# Mutating a nanobody against a MoaD/ThiS family protein

The target is a MoaD/ThiS family protein from miscellaneous Crenarchaeota group archaeon SMTZ1-55.

Target sequence: MVGEVTIEIAPWLSKAFGKKSKVTLREQIGDGEPLKAILERIAAKHEAVGAMIYDVHQGTLYDTVVLFVNNRPVAKDLQHTMQSGDTIVLTPFYTGG

Starting nanobody, numbered sequentially like the target: QVQLVESGGGLVQAGGSLRLSCAASGIIFRLSAFGWYRQAPGKERELVAGIRASDDSTYYADSVKGRFTISRDNAKNTVYLQMNSLKPEDTAVYYCAAGEKSRGGEHYWGQGTQVTVSS

Predicted starting complex, target first:
Amino acid sequence: MVGEVTIEIAPWLSKAFGKKSKVTLREQIGDGEPLKAILERIAAKHEAVGAMIYDVHQGTLYDTVVLFVNNRPVAKDLQHTMQSGDTIVLTPFYTGG
Amino acid sequence: QVQLVESGGGLVQAGGSLRLSCAASGIIFRLSAFGWYRQAPGKERELVAGIRASDDSTYYADSVKGRFTISRDNAKNTVYLQMNSLKPEDTAVYYCAAGEKSRGGEHYWGQGTQVTVSS
């Protein structure tokens, strides 16, 4: 069964789309699809966003990005299993290491 | 085990002030970046303020700039959020977050402290 998830992108990231405010995306999913697969699709569709959020060499988010699913922070390994109606929120982490 | 414990939340009248504290353990405090996030009911968790490890440079969301100040005390392993000129819109659960680059870029979270601003 095809489902849908919502992706909320905080304003610091939405500037890559030329926007001043948060951006909402909707993405079709297979039930139980891993979060990592969804992020890879978003990165492919939205190259500027992908470059800011996803380290293709490590297969993880950059440490400047925090990701929540349904208001819960998600581990770096991105193996969280998605369900239709889930909300993904991408926010900055102000790091300097 | 990394632990972040927030305190200092409470009920305050609009225009008032509160100071939140985040006591950190299990990390190398002076090498860690910290952030304060908040989440109001029915809304997404948003970054409010951040402080870098390397130079203590700070970030503030536009909605709090000029009213909130993030700071750290390395001797006490504690991060603070001074909140002045509070508004009802600031009502939320406030969360402390930490990241230490030597730990593979993982982020750590506290349990949160409630701030309620009455009109």

All structures and effects on binding described here are computed predictions, not measurements.

## Step 1: Phe34 to Trp, Gly50 to Arg, Ser54 to Thr, His107 to Tyr

Problem: The starting nanobody is the first template, the best design so far. Its CDR3 His107 hydrogen-bonds to the backbone of target Asp63 and packs against Asp63, Val66 and Phe93. Phe34 (CDR1), Gly50 and Ser54 (CDR2) graze target Phe93, Tyr94 and Gly96, respectively. What verdict would you give these mutations?

Solution: Unfavourable; predicted binding drops sharply, and no reliable complex emerges. Four larger side chains may crowd the interface, though none can be blamed individually.

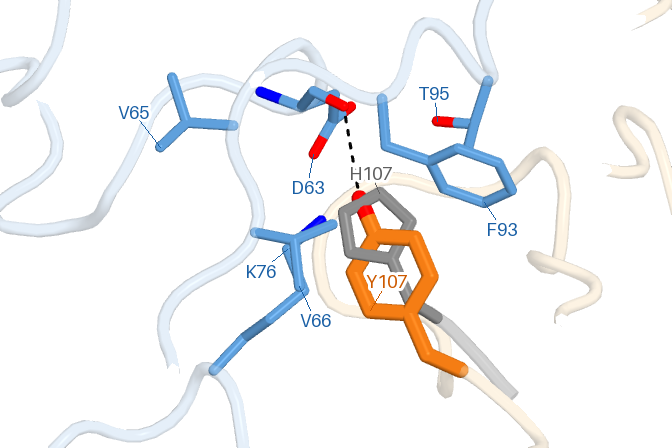
His107 to Tyr near target Asp63, Val66 and Phe93, with the old side chain gray, the new orange and target residues blue. Dashes in these pictures mark polar contacts in a single prediction; the discussion ignores those that don't recur across predictions.

## Step 2: Ala33 to Val, Arg52 to Thr, Tyr59 to Ser, Gly105 to Tyr

Problem: Ala33 (CDR1) contacts target Phe93 and Thr95. In CDR2, Arg52 lies along target Tyr94 to Gly96, hydrogen-bonding to Thr95's backbone, and Tyr59 rests against target Tyr94. Gly105 (CDR3) brushes target Asp63 and Lys76. Is this variant tighter or looser than the template?

Solution: Far looser, by prediction, with no dependable placement on the target. Shortening the two CDR2 residues may remove support for the target's tail.

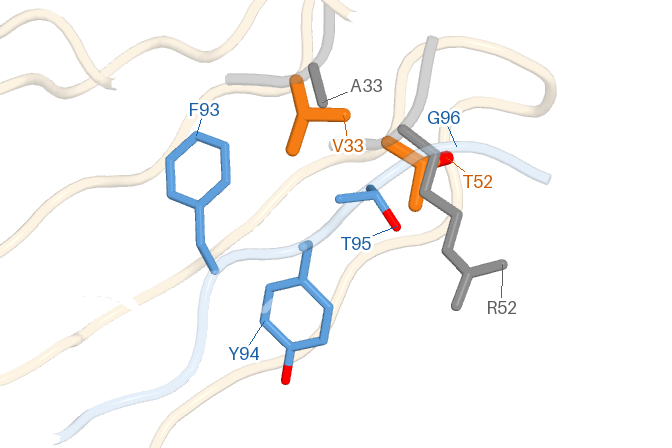
Ala33 to Val and Arg52 to Thr beside target Phe93 through Gly96.

## Step 3: Gly99 to Leu

Problem: Gly99 in CDR3 only just reaches target Phe93. Does leucine here hurt binding?

Solution: No, it is predicted to help, and this variant becomes the template. Leu99 packs against target Asp63 and Phe93, although binder Ala33 loses its packing with target Thr95. Leucine probably fills empty space beside the aromatic ring, burying hydrophobic surface.

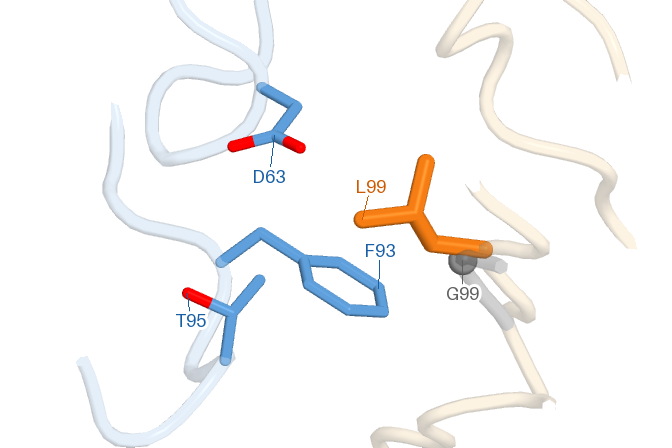
Gly99 to Leu with target Asp63, Phe93 and Thr95.

## Step 4: Glu100 to Asp

Problem: Glu100 in CDR3 makes no lasting target contact. With aspartate, does the nanobody become less sticky?

Solution: No, it is modelled as about equally sticky, so the template stays. Asp100 also lacks a steady partner, and keeping the charge while shortening the side chain presumably changes little.

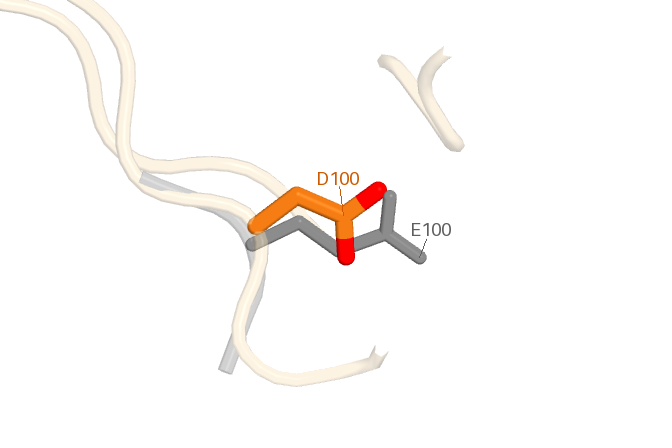
Glu100 to Asp, with no target residue close enough to draw.

## Step 5: Ala33 to Met, Gly50 to Leu

Problem: Ala33 in CDR1 sits against target Phe93, and Gly50 in CDR2 skims target Tyr94. Evaluate the pair: better binder, worse binder, or equivalent?

Solution: A much worse predicted binder, with no convincing bound arrangement. Hydrophobic side chains generally suit aromatic neighbours, but one or both positions may lack room for them.

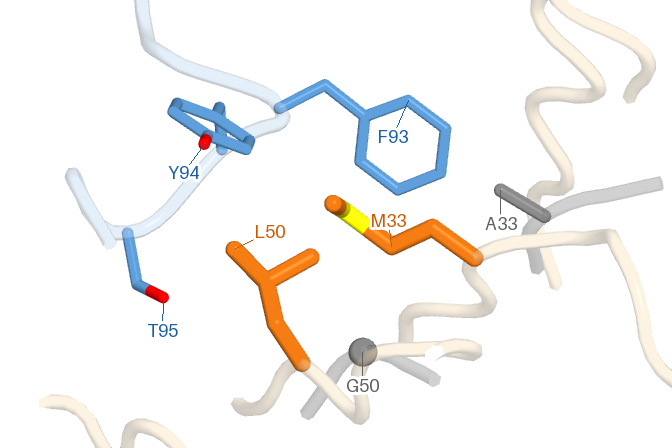
Ala33 to Met and Gly50 to Leu near target Phe93, Tyr94 and Thr95.

## Step 6: Ala33 to Glu, Gly104 to Ser, Gly105 to Ser, Glu106 to Tyr

Problem: Ala33 (CDR1) contacts target Phe93. In CDR3, Glu106 packs against target Lys76 and hydrogen-bonds to its backbone. Both glycines graze that lysine, and Gly105 also brushes target Asp63. What is your verdict?

Solution: Unfavourable; computed binding falls steeply. Glu33 still meets target Phe93 and Ser105 grazes target Asp63, but Ser104 and Tyr106 hold no steady contact, and binder His107 stops packing against Asp63. Losing the grip on Lys76 and placing a charge beside Phe93 are both plausible costs.

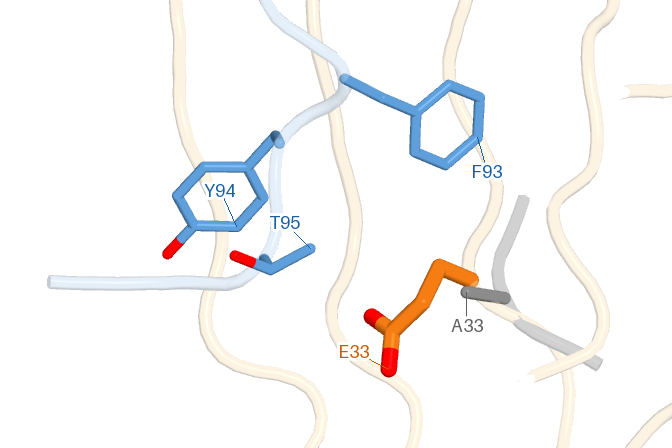
Ala33 to Glu beside target Phe93, Tyr94 and Thr95.

## Step 7: Gly35 to Tyr

Problem: Gly35 in CDR1 lightly touches target Phe93. Relative to the template, is the tyrosine variant tighter or looser?

Solution: Much looser in the prediction, which yields no trustworthy complex. The large ring probably takes space that the target's Phe93 and its neighbours need.

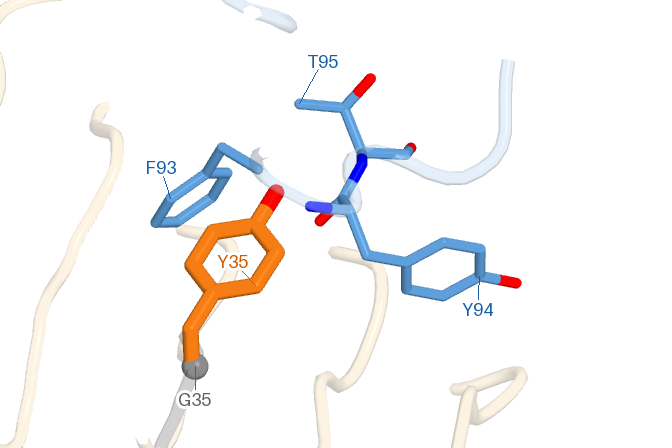
Gly35 to Tyr, laid onto the earlier design's pose, with target Phe93, Tyr94 and Thr95.

## Step 8: Gly105 to Met

Problem: Gly105 in CDR3 has marginal contact with target Asp63 and Lys76. Does methionine hurt binding?

Solution: Yes, it hurts predicted binding. Met105 gains packing with target Tyr62 and Asp63, but binder Glu106 loses its hydrogen bond to the backbone of target Lys76. The long side chain may shift the loop, costing more than its new contacts repay.

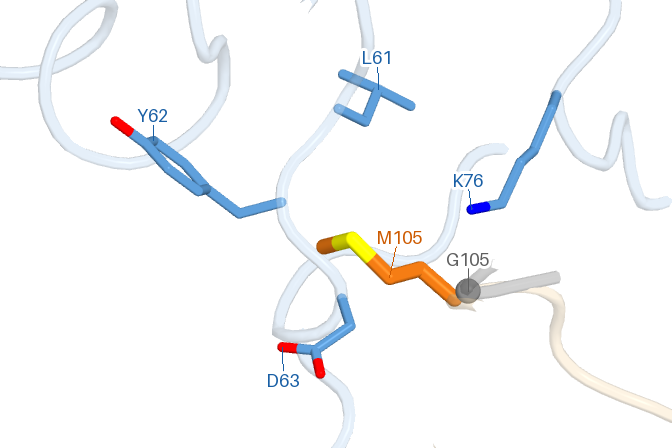
Gly105 to Met among target Leu61, Tyr62, Asp63 and Lys76.

## Step 9: Phe34 to Ile, Gly35 to Ser, Thr58 to Phe, Gly105 to Ser

Problem: All four residues make faint contacts: Phe34 and Gly35 (CDR1) with target Phe93, Thr58 (CDR2) with target Tyr94, and Gly105 (CDR3) with target Asp63 and Lys76. Does the nanobody become less sticky?

Solution: No, it is predicted to be stickier, and all four mutations enter the template. The backbones of Phe58 and Ser105 hydrogen-bond to target Tyr94 and Lys76, respectively. Ser35 grazes target Phe93 and Tyr94, Ile34 has no steady contact, and binder Arg52 stops packing against target Thr95. The loops may fit better, but this step cannot apportion credit.

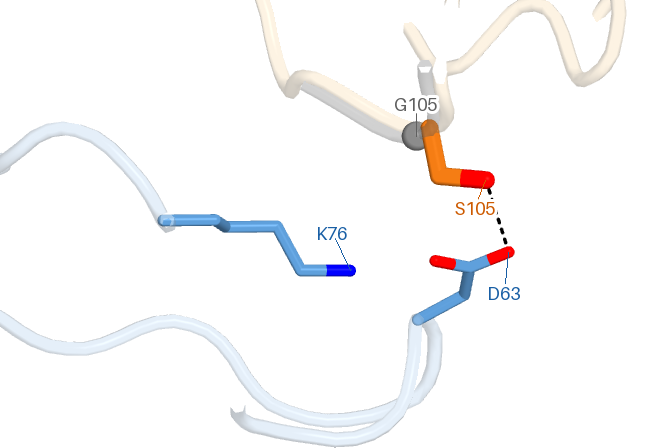
Gly105 to Ser with target Asp63 and Lys76.

## Step 10: Ala33 to Ser, Ser35 to Gly

Problem: In CDR1, Ala33 now skims target Phe93, Tyr94 and Thr95, while Ser35 skims the first two. Is the double mutant better, worse, or equivalent?

Solution: Far worse in predicted binding, without a reliable docking position. Added polarity at 33 or the lost side chain at 35 could be responsible.

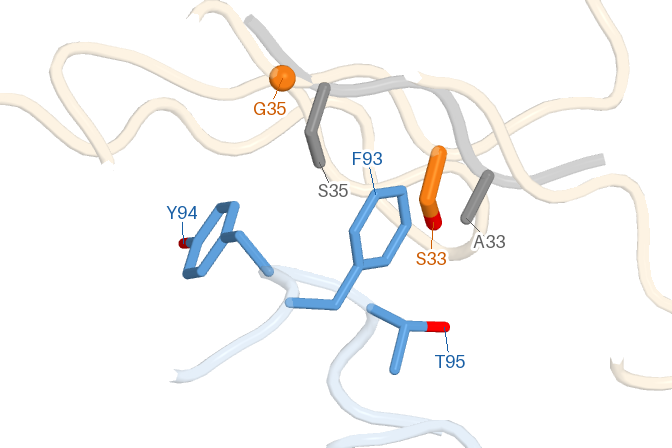
Ala33 to Ser and Ser35 to Gly near target Phe93, Tyr94 and Thr95.

## Step 11: Ile51 to Leu, Ser57 to Arg, Tyr59 to Lys, Ala97 to Leu

Problem: Three CDR2 residues meet target Tyr94: Ser57 by a hydrogen bond, Tyr59 by packing and Ile51 only faintly. Ala97 (CDR3) brushes target Phe93. What verdict do these mutations earn?

Solution: Unfavourable; modelled binding plunges, and no credible complex forms. Two long, positively charged side chains may dismantle the site holding Tyr94, though either leucine could contribute.

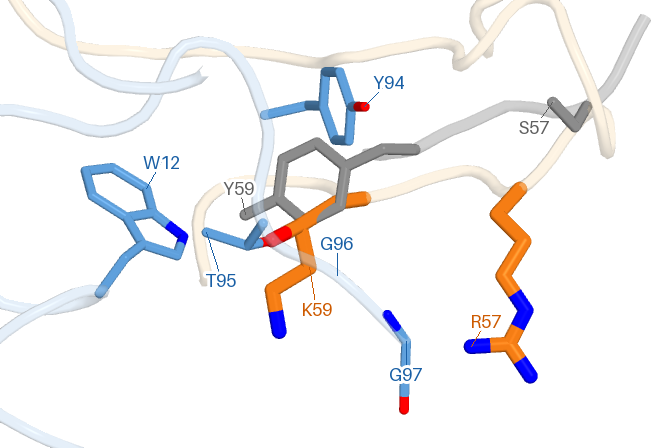
Ser57 to Arg and Tyr59 to Lys with target Trp12 and Tyr94 through Gly97.

## Step 12: Ser35 to Gly

Problem: Ser35 in CDR1 lightly contacts target Phe93 and Tyr94. Does reverting it alone give a tighter or looser binder?

Solution: A far looser one, as computed. Gly35 grazes only Phe93, although binder Ala97 and Ser105 gain packing with target Phe93 and Asp63, respectively. Ser35 matters more than its contacts suggest, perhaps filling a small space that glycine leaves empty and tyrosine overfills.

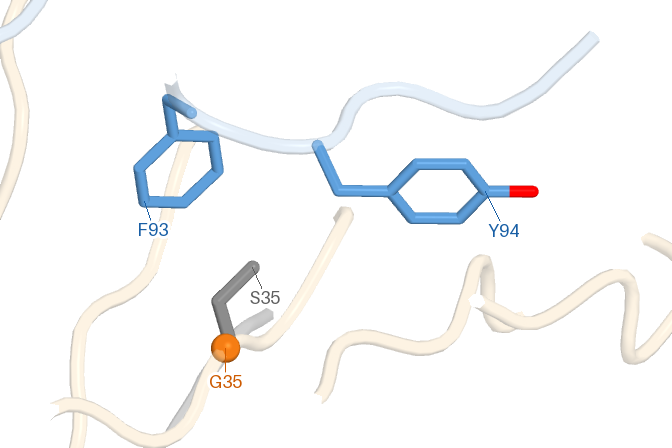
Ser35 to Gly beside target Phe93 and Tyr94.

## Step 13: Ala33 to Ser, Ile34 to Phe

Problem: In CDR1, Ala33 brushes target Phe93 through Thr95, while Ile34 has no regular target partner. Do these mutations hurt binding?

Solution: Yes, binding is expected to weaken. Ser33 packs against target Phe93, which Phe34 grazes. Binder Arg52 regains packing with target Thr95, while binder Phe58 loses its hydrogen bond to target Tyr94. The larger residue at 34 may reposition the surrounding loops.

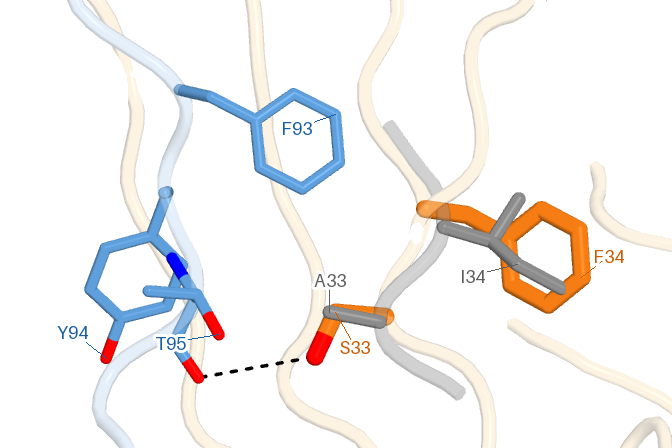
Ala33 to Ser and Ile34 to Phe near target Phe93, Tyr94 and Thr95.

## Step 14: Ala33 to Ser

Problem: Now only CDR1's Ala33 changes, with its faint contacts to target Phe93 through Thr95. Is the nanobody less sticky?

Solution: No, it is about equally sticky by prediction, and the template keeps alanine. Ser33 rests against target Thr95, apparently small enough to fit. This points to Gly35 in step 10 and Phe34 in step 13 as the likelier liabilities.

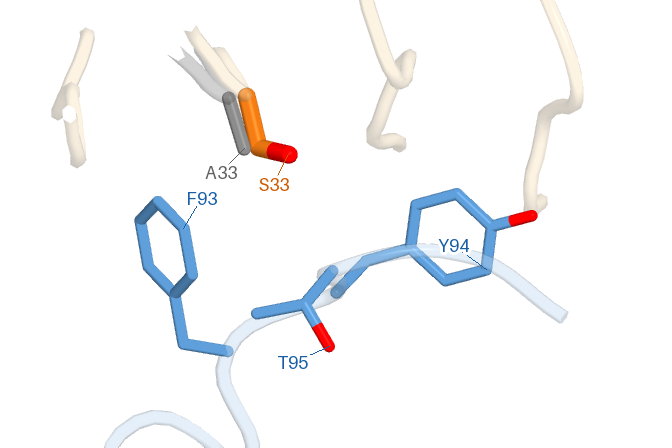
Ala33 to Ser with target Phe93, Tyr94 and Thr95.

## Step 15: Ser35 to Gly, Phe58 to Thr

Problem: Ser35 (CDR1) skims target Phe93 and Tyr94, and the backbone of Phe58 (CDR2) hydrogen-bonds to that tyrosine. Evaluate the double reversion: better, worse, or equivalent?

Solution: A much worse predicted binder. Gly35 and Thr58 merely graze target Phe93 and Tyr94, respectively, while binder Arg52 regains packing with target Thr95. Given step 12, losing Ser35 could explain the drop by itself.

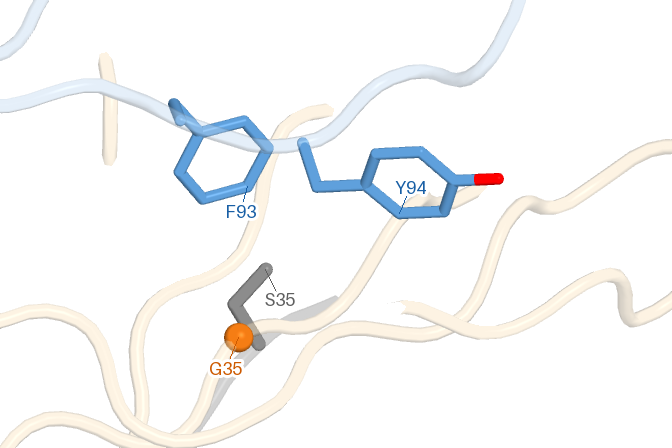
Ser35 to Gly near target Phe93 and Tyr94.

## Step 16: Ala53 to Val, Glu100 to Asp

Problem: Neither Ala53 in CDR2 nor Glu100 in CDR3 consistently touches the target. What verdict would you give this pair?

Solution: Favourable; predicted binding rises, and both mutations join the template. Neither new residue makes a steady contact, so contacts do not explain the gain. Asp100 alone was neutral on an earlier template, which hints at Val53 or the combination.

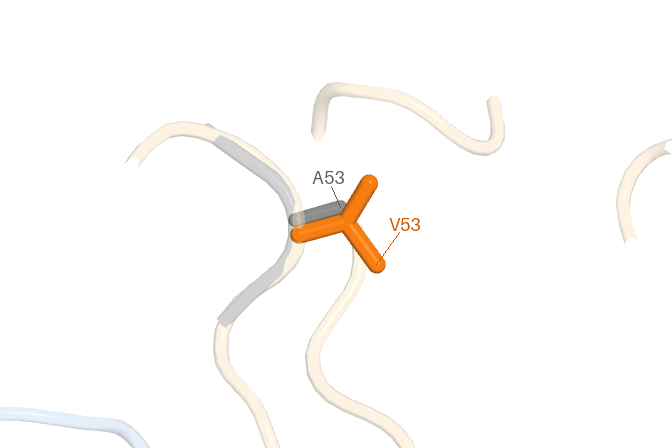
Ala53 to Val, with no target residue near enough to draw.

## Step 17: Phe58 to Thr

Problem: Phe58 in CDR2 hydrogen-bonds through its backbone to target Tyr94. Is the threonine variant tighter or looser than the template?

Solution: Neither; computed affinity roughly matches, and Phe58 stays. Thr58 only brushes Tyr94, suggesting that both the phenyl ring and that hydrogen bond are dispensable here.

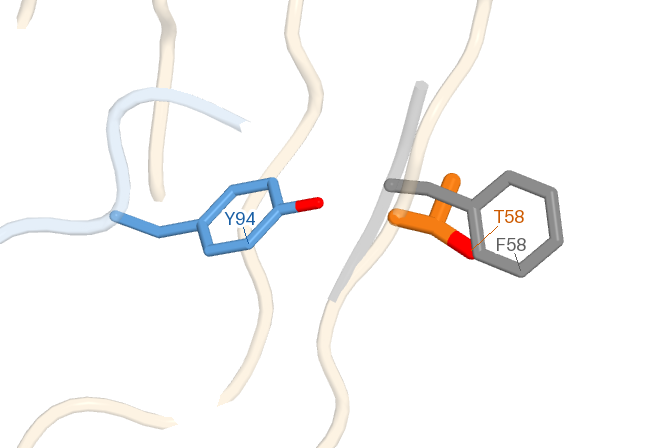
Phe58 to Thr beside target Tyr94.

## Step 18: Gly50 to Leu, Arg52 to Pro

Problem: In CDR2, Gly50 grazes target Tyr94 and Arg52 lies against target Gly96. Do these mutations hurt binding?

Solution: Yes, predicted binding suffers greatly, leaving no dependable complex. Proline may distort the loop, or leucine may crowd Tyr94. Every variant enlarging Gly50 fares badly, although none changes it alone.

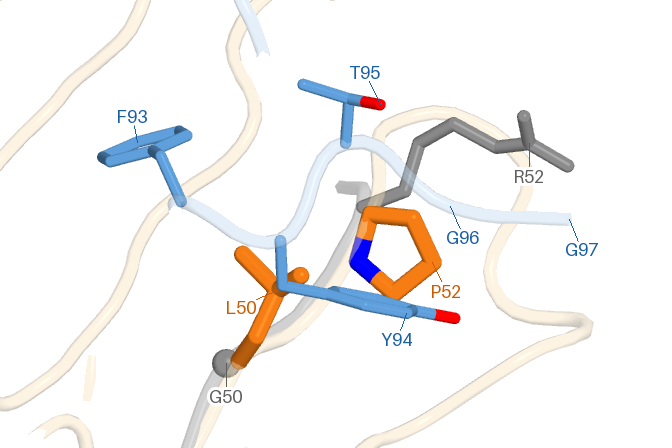
Arg52 to Pro and Gly50 to Leu, laid onto the earlier design's pose, with target Phe93 through Gly97.

## The resulting design

The best design comes from step 16 and carries Phe34 to Ile, Gly35 to Ser, Ala53 to Val, Thr58 to Phe, Gly99 to Leu, Glu100 to Asp and Gly105 to Ser. It is predicted to bind far better than the starting nanobody, with moderate confidence in its modelled interface.

Final sequence: QVQLVESGGGLVQAGGSLRLSCAASGIIFRLSAISWYRQAPGKERELVAGIRVSDDSFYYADSVKGRFTISRDNAKNTVYLQMNSLKPEDTAVYYCAALDKSRGSEHYWGQGTQVTVSS

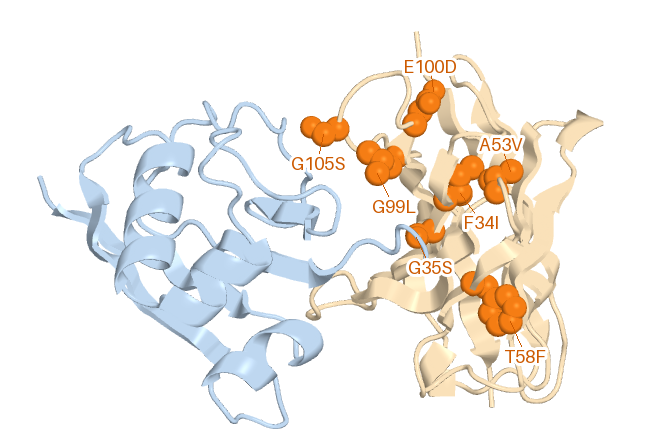
The whole final complex, with the target pale blue, the binder pale orange and side chains that differ from the start as orange spheres.

## What this target wants

The predictions favour a close fit around target Phe93 and Tyr94. The clearest evidence supports a hydrophobic leucine at binder position 99 and a small serine at 35, both packing against Phe93 in the final model. Binder Ser57 and Tyr59 give Tyr94 a hydrogen bond and an aromatic neighbour. Ile34 and the pair Val53 and Asp100 appear to help indirectly, while position 58 accepts phenylalanine or threonine.

In CDR3, polar residues meet the target's loops: Lys101 forms a salt bridge with target Asp63, while His107 and Glu106 hydrogen-bond to the backbones of target Asp63 and Lys76, respectively. The framework, never mutated here, adds hydrogen bonds from Tyr37, Gln39 and Arg45, hydrophobic packing from Leu47 and Trp109, and a salt bridge from Glu44 to target Lys22.

The predictions disfavour glycine or tyrosine at binder position 35 and methionine at 105. Less certainly, because those mutations come in groups, they favour keeping positions 33 and 50 small and retaining Arg52, Ser57, Tyr59, Glu106 and His107.